The target is an HTH hxlR-type domain-containing protein.

Target sequence: MKVSTPLAERFPDAVFAAGCPSRTVLDHVMSKWGLLVLLSLGDGEPLRWSELRRRAEGVSEKMLAQTLRTLVADGFVLRDARPVVPPHVEYSLTPRGLELAALLNPLMVWVVDNAPEILEDAASA

Starting minibinder: MSLLERLRAEIRRLGEEIGDEAAARPFLDALDSAEAMVLDGDLPREAAERRFGGYFARAIEELIELKRRRQ

Predicted complex (target, then binder):
Amino acid sequence: MKVSTPLAERFPDAVFAAGCPSRTVLDHVMSKWGLLVLLSLGDGEPLRWSELRRRAEGVSEKMLAQTLRTLVADGFVLRDARPVVPPHVEYSLTPRGLELAALLNPLMVWVVDNAPEILEDAASA
Amino acid sequence: MSLLERLRAEIRRLGEEIGDEAAARPFLDALDSAEAMVLDGDLPREAAERRFGGYFARAIEELIELKRRRQ
């Protein structure tokens, strides 16, 4: 199958199959906290741990740590933990993460722009 | 309650008593970083407390002095 082939031709019946590599990565990225972390880091500025926790309202420390570990392991997020006093931990996007965040940003903009009407229509049904 | 949890509570309390969140914010951010290091396994909790406890003890003394000056 060719790299430039449309998605339907490349993956006619397996794109969303449980256990496929694409599905696994998508589950990490589109998780409740994964998407918020990637978008929070999307402007390319490093953020302190506490800043990410404040932006991801409602996340437990344990869930944020787990989300960040997954995104670091996937190569989207860079963790800068310095063994200094005072203690310092920051997170930023890798080049791979920046590329992904650039694709996610217009999706989220569309959602923001359309959510009021979508929710009003659902309430009328 | 762990030492880091007690230090956080005291620093938060002092910041509230001073009425100056900006005075306490850097110390609370550093406490969050220490906790994140423990959660991620960078070092054991006891080691984090030994390594960083002195810094936070000095932070508390600084906030107490700031509160005293503003009375």

All structures and binding effects here are computed estimates that still need experimental confirmation.

## Tryptophan at 33

Does Ser33Trp in the binder compromise recognition of the target? Yes, predicted recognition falls far below that of the reference, the best design so far, which for now is the starting one. Ser33, on the binder's second helix, sits against target Pro87, His88 and Val89 and hydrogen-bonds to the Val89 backbone. The mutant cannot be placed reliably on the target, perhaps because tryptophan is too bulky here.

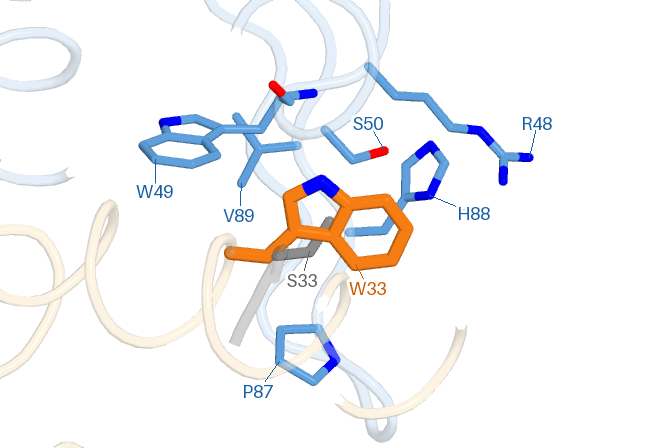
Ser33Trp, with the old side chain gray, the new one orange, and target residues including Pro87, His88 and Val89 blue. Only one of the repeated predictions is pictured each time, with dashes for its possible hydrogen bonds; the text goes by what most predictions agree on, which may be fewer bonds.

## Leucine at 33

Does Ser33Leu impair binding? Yes, modelled binding is severely impaired. Leucine keeps serine's neighbours and adds target Trp49, but its side chain cannot hydrogen-bond to Val89. Binder Asp29 also loses its hydrogen bond to target Ser50. Extra hydrophobic contact seems a poor trade for these polar links.

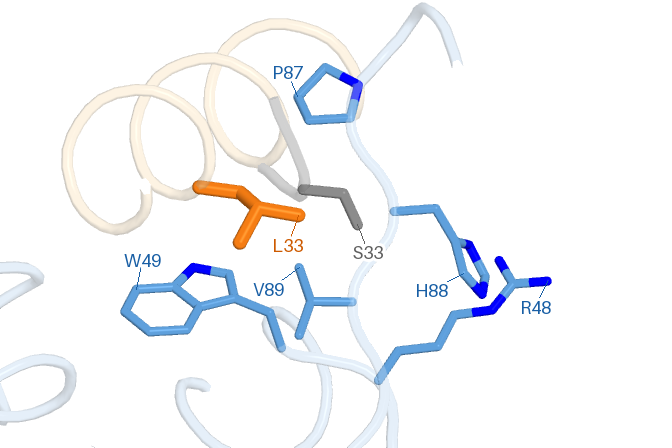
Ser33Leu beside target Trp49, Pro87, His88 and Val89.

## Serine at 52

Briefly, what does Phe52Ser do to binding? It is predicted to impair it. From the binder's third helix, Phe52 covers target Val85 and Pro87, whereas serine reaches only Pro87. Binder Ala30, Met37 and Phe56 also lose touch with that proline, suggesting that the ring supports a wider hydrophobic patch.

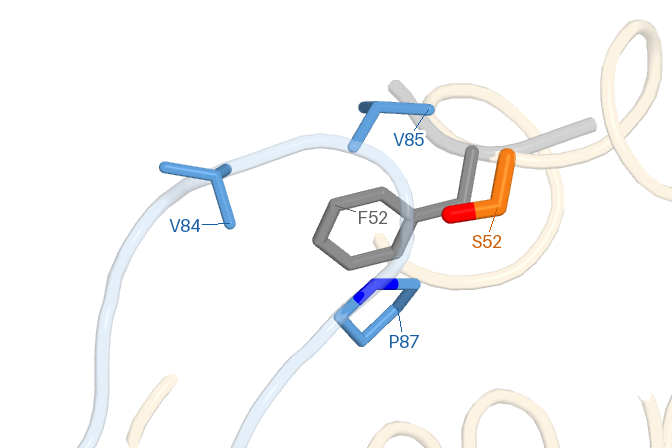
Phe52Ser with target Val84, Val85 and Pro87.

## Tyrosine at 29

Is Asp29Tyr good or bad for binding? Bad, by the prediction. Asp29, on the second helix, hydrogen-bonds to target Ser50 and forms a salt bridge with target Arg54. Uncharged tyrosine gives up both and rests against target Arg48, which apparently does not compensate.

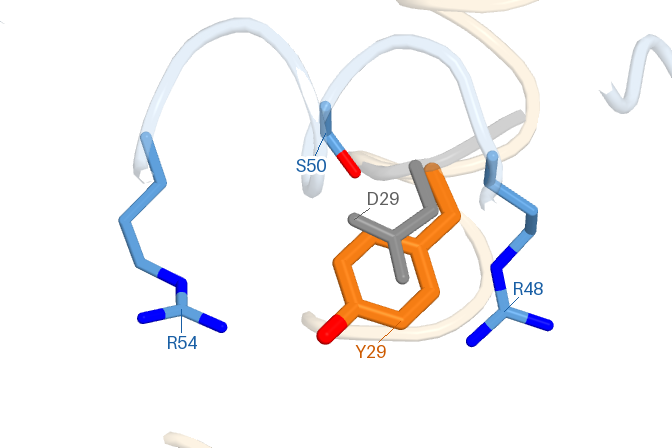
Asp29Tyr near target Arg48, Ser50 and Arg54.

## Leucine at 32

Can you tell me whether Asp32Leu affects binding? It doesn't appear to in the model, so aspartate stays. Leucine removes a negative charge near target Glu61 and still touches target Ser50, but loses target Trp49, while binder Leu39 parts from Glu61. The gains and losses may cancel.

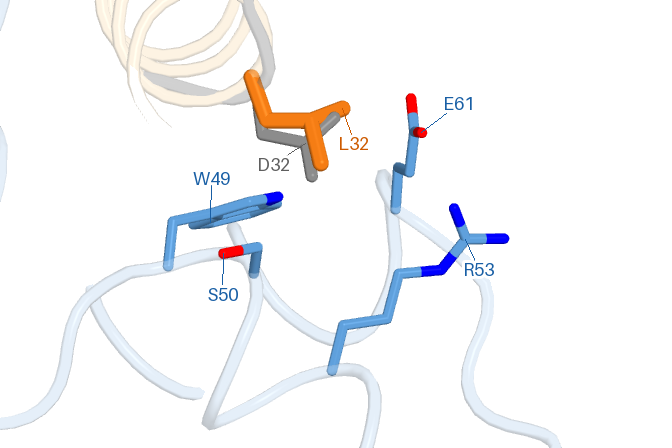
Asp32Leu with target Trp49, Ser50 and Glu61.

## Alanine at 42

Where does the Asp42Ala mutant stand relative to the reference? Behind it in predicted binding. Asp42, in a binder loop, forms a salt bridge with target Arg79, which alanine only grazes. The bridge from binder Asp40 to target Arg69 goes too, so these acids may work as a pair.

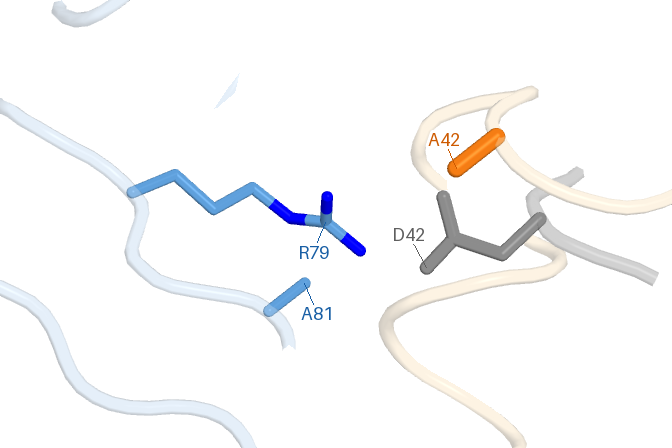
Asp42Ala beside target Arg79 and Ala81.

## Edits at 40, 51 and 52

Do Asp40Ile, Arg51Glu and Phe52Tyr together compromise recognition? Yes, computed recognition is badly compromised, and no dependable bound arrangement emerges. In the reference, binder Asp40 pairs with target Arg69 and Arg79, binder Arg51 hydrogen-bonds to the target's Pro83 backbone, and binder Phe52 covers target Val85 and Pro87. Removing the acid is a plausible cause, but no edit can be singled out.

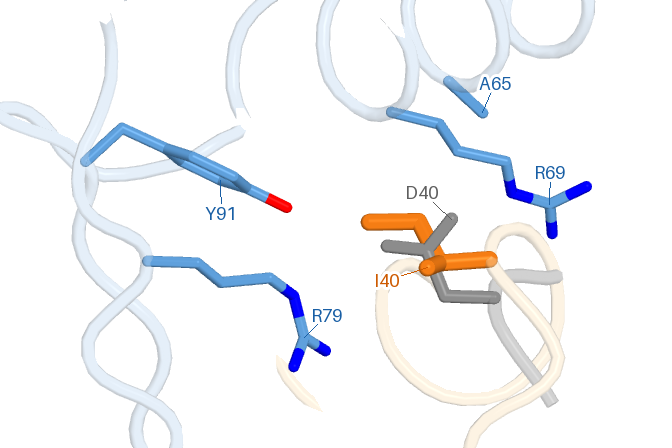
Asp40Ile among target Ala65, Arg69, Arg79 and Tyr91.

## Edits at 8, 33 and 42

Do Arg8Met, Ser33Thr and Asp42Lys impair binding? Yes, predicted binding drops sharply, and the mutant's placement is uncertain. Methionine removes a first-helix positive charge near target Arg53, threonine adds a branch where serine meets target Val89, and lysine reverses the charge that pairs with target Arg79. Crowding or repulsion could be responsible.

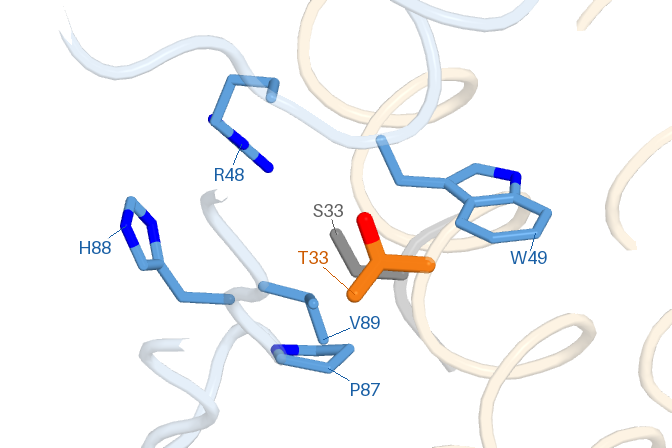
Ser33Thr, with the mutant laid onto the reference's pose, near target Pro87, His88 and Val89.

## Edits at 33, 34 and 37

In short, what do Ser33Asp, Ala34Trp and Met37Leu do to binding? They are predicted to improve it, and all three enter the new reference. Asp33 keeps the hydrogen bond to target Val89 and adds a salt bridge to target Arg48. Trp34 only brushes target Pro87, where alanine sat against it. Leu37 keeps target Val89 but exchanges Arg82 and Pro87 for Pro83, against which binder Leu43 now rests in place of Arg51. The salt bridge is an attractive explanation, though the gain belongs to the trio.

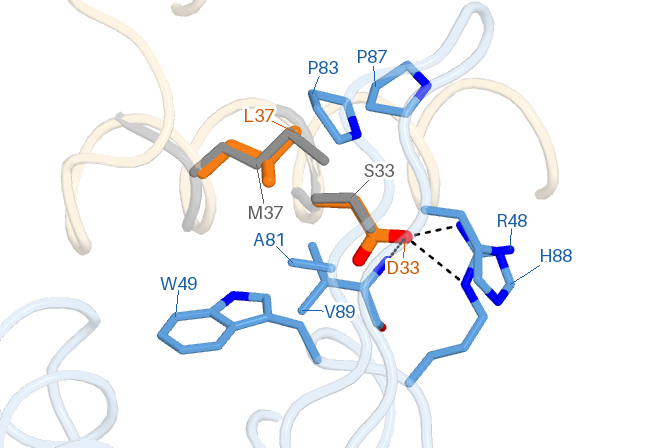
Ser33Asp and Met37Leu with target Arg48, Pro83, Pro87 and Val89.

## Glutamine at 36

Good or bad for binding: Ala36Gln? Good, in the model, and the edit joins the reference. Both side chains touch target Trp49 from the second helix. Elsewhere, binder Leu37 gains target Ala81 and binder Asp32 loses target Ser50. The longer glutamine may fill space better, but the contacts don't clearly explain the gain.

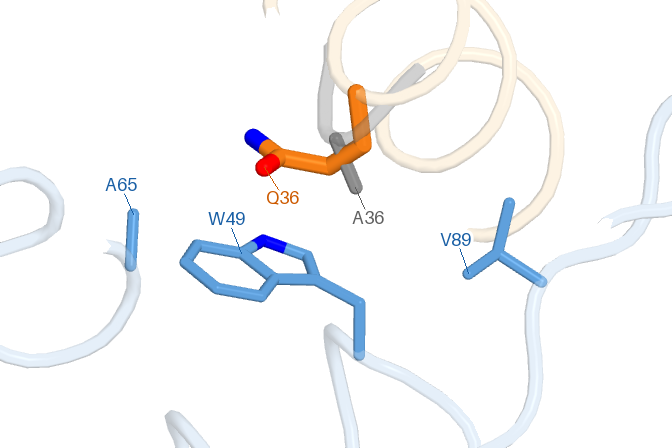
Ala36Gln near target Trp49, Ala65 and Val89.

## Edits at 33, 40 and 51

Do Asp33Gln, Asp40Trp and Arg51Ile affect how the binder binds? They seem to: predicted binding weakens greatly. Gln33 retains the hydrogen bond to target Val89 but not the salt bridge to Arg48. Trp40 lies across target Leu68, Arg69, Val72 and Arg79, with no charge to offer the arginines. Ile51 loses the hydrogen bond to target Pro83. Although the edits can't be separated, added bulk seems not to replace the lost polar interactions.

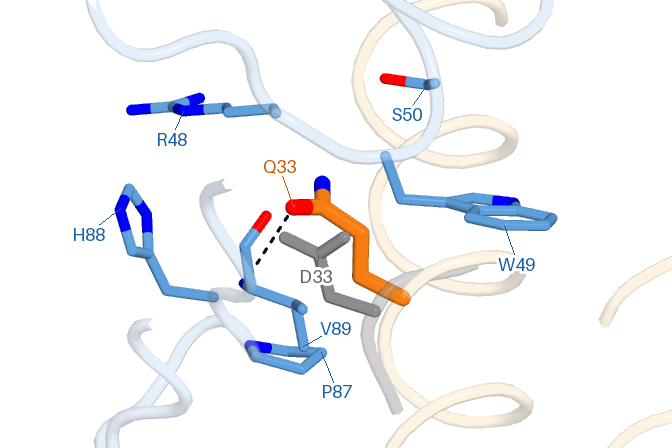
Asp33Gln beside target Arg48, Pro87 and Val89.

## Leucine at 36

Would you tell me where Gln36Leu stands against the reference? Ahead in computed binding, so it becomes the reference. Where glutamine touches only target Trp49, leucine also reaches target Val89 and Tyr91, an aromatic and aliphatic cluster that should suit a nonpolar side chain. Binder Asp32 gains a backbone hydrogen bond to Trp49 and binder Leu39 meets target Ala65, though binder Ala30 and Trp34 leave target Pro87.

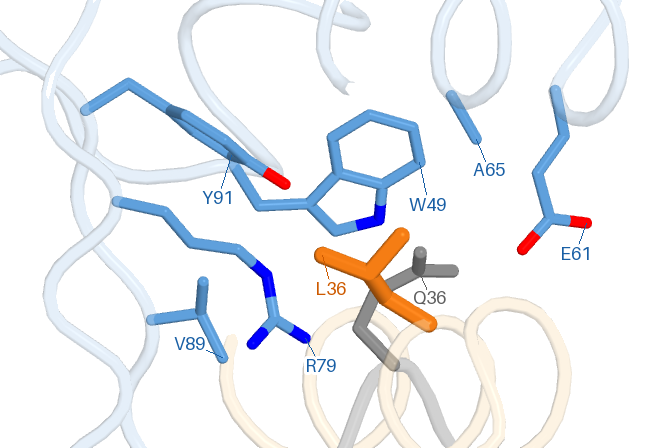
Gln36Leu with target Trp49, Val89 and Tyr91.

## Tryptophan at 25

Does Arg25Trp compromise recognition of the target? Yes, recognition is expected to suffer. Arg25, on the second helix, lies near the similarly charged target Arg54, while tryptophan makes no lasting target contact. Removing a repulsion ought to help, so the contacts leave this result unexplained.

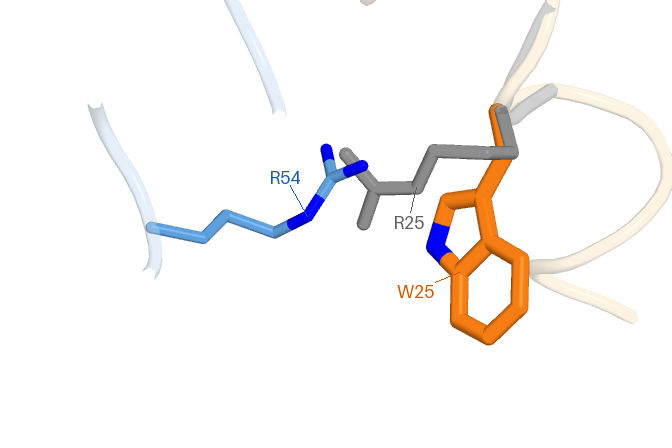
Arg25Trp and target Arg54.

## Edits at 5, 7 and 36

Do Glu5Gln, Leu7Gln and Leu36Ala impair binding? Yes, modelled binding is heavily impaired. Ala36 keeps target Trp49 but falls short of Val89 and Tyr91. Positions 5 and 7, on the first helix, have no persistent target contact before or after. Lost packing at 36 fits the earlier mutants, though replacing Leu7 could also unsettle the binder's fold.

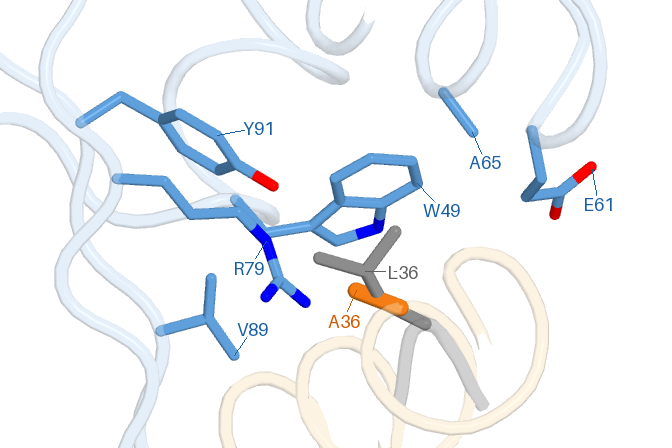
Leu36Ala near target Trp49, Val89 and Tyr91.

## Histidine at 25

Briefly, how does Arg25His change binding? The prediction is that it impairs it. Like tryptophan, histidine removes the like-charge pairing with target Arg54 and finds no steady partner, although binder Asp33 now leans on target Arg48. Arginine may serve the binder's own helix, but the contacts don't show that.

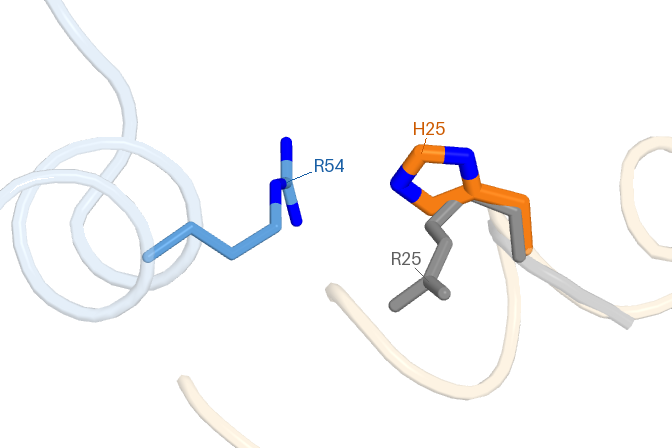
Arg25His and target Arg54.

## Tryptophan at 37

Is Leu37Trp good or bad for binding? Very bad, as computed. Leucine touches target Val89 from the second helix, and tryptophan adds target Ala81 and Arg82. No lost contact accounts for the drop; the large, rigid ring may simply fit awkwardly.

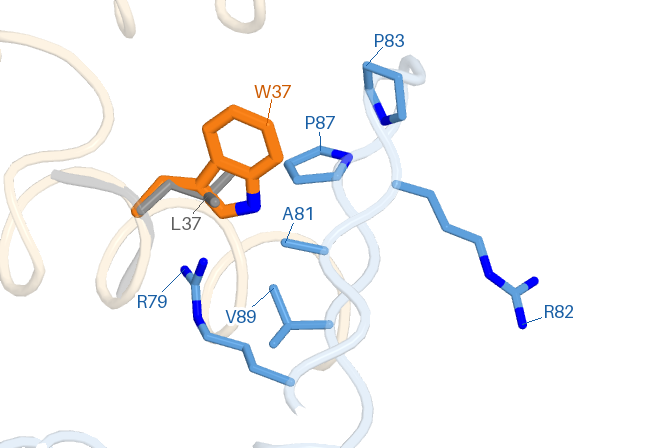
Leu37Trp beside target Ala81, Arg82 and Val89.

## Tyrosine at 52

Can you tell me whether Phe52Tyr affects binding? Apparently not: predicted binding is about level, and phenylalanine stays. Both rings cover target Val85 and Pro87. Given serine's result here, the ring seems to matter, while an added hydroxyl is tolerated.

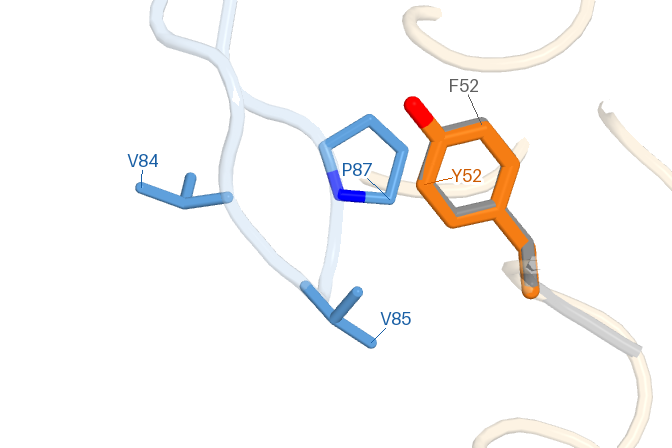
Phe52Tyr with target Val84, Val85 and Pro87.

## What this target wants

The best design carries Ser33Asp, Ala34Trp, Ala36Leu and Met37Leu, and is predicted to bind far better than the start, with a confidently modelled interface.

Its sequence: MSLLERLRAEIRRLGEEIGDEAAARPFLDALDDWELLVLDGDLPREAAERRFGGYFARAIEELIELKRRRQ

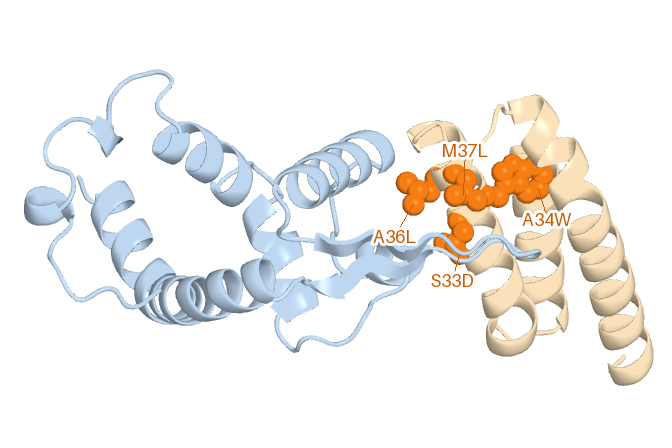
The final complex, with the target pale blue, the binder pale orange and side chains changed from the start as orange spheres.

The predictions favor acids facing the target's arginines: binder Asp29 with Arg54, Asp33 with Arg48, Asp40 with Arg69 and Arg79, and Asp42 with Arg79. The case for acids at 33 and 40 rests on combined edits. Position 33 appears to need a compact polar side chain that hydrogen-bonds to the target's Val89 backbone.

Alongside these charges, they favor well-sized hydrophobic groups: leucine at 36 against target Trp49, Val89 and Tyr91, a medium side chain at 37, and an aromatic ring at 52 over target Val85 and Pro87. They argue against tryptophan or leucine at 33, tryptophan at 37, small residues at 36 or 52, removing the paired acids and, for unclear reasons, swapping binder Arg25 for tryptophan or histidine.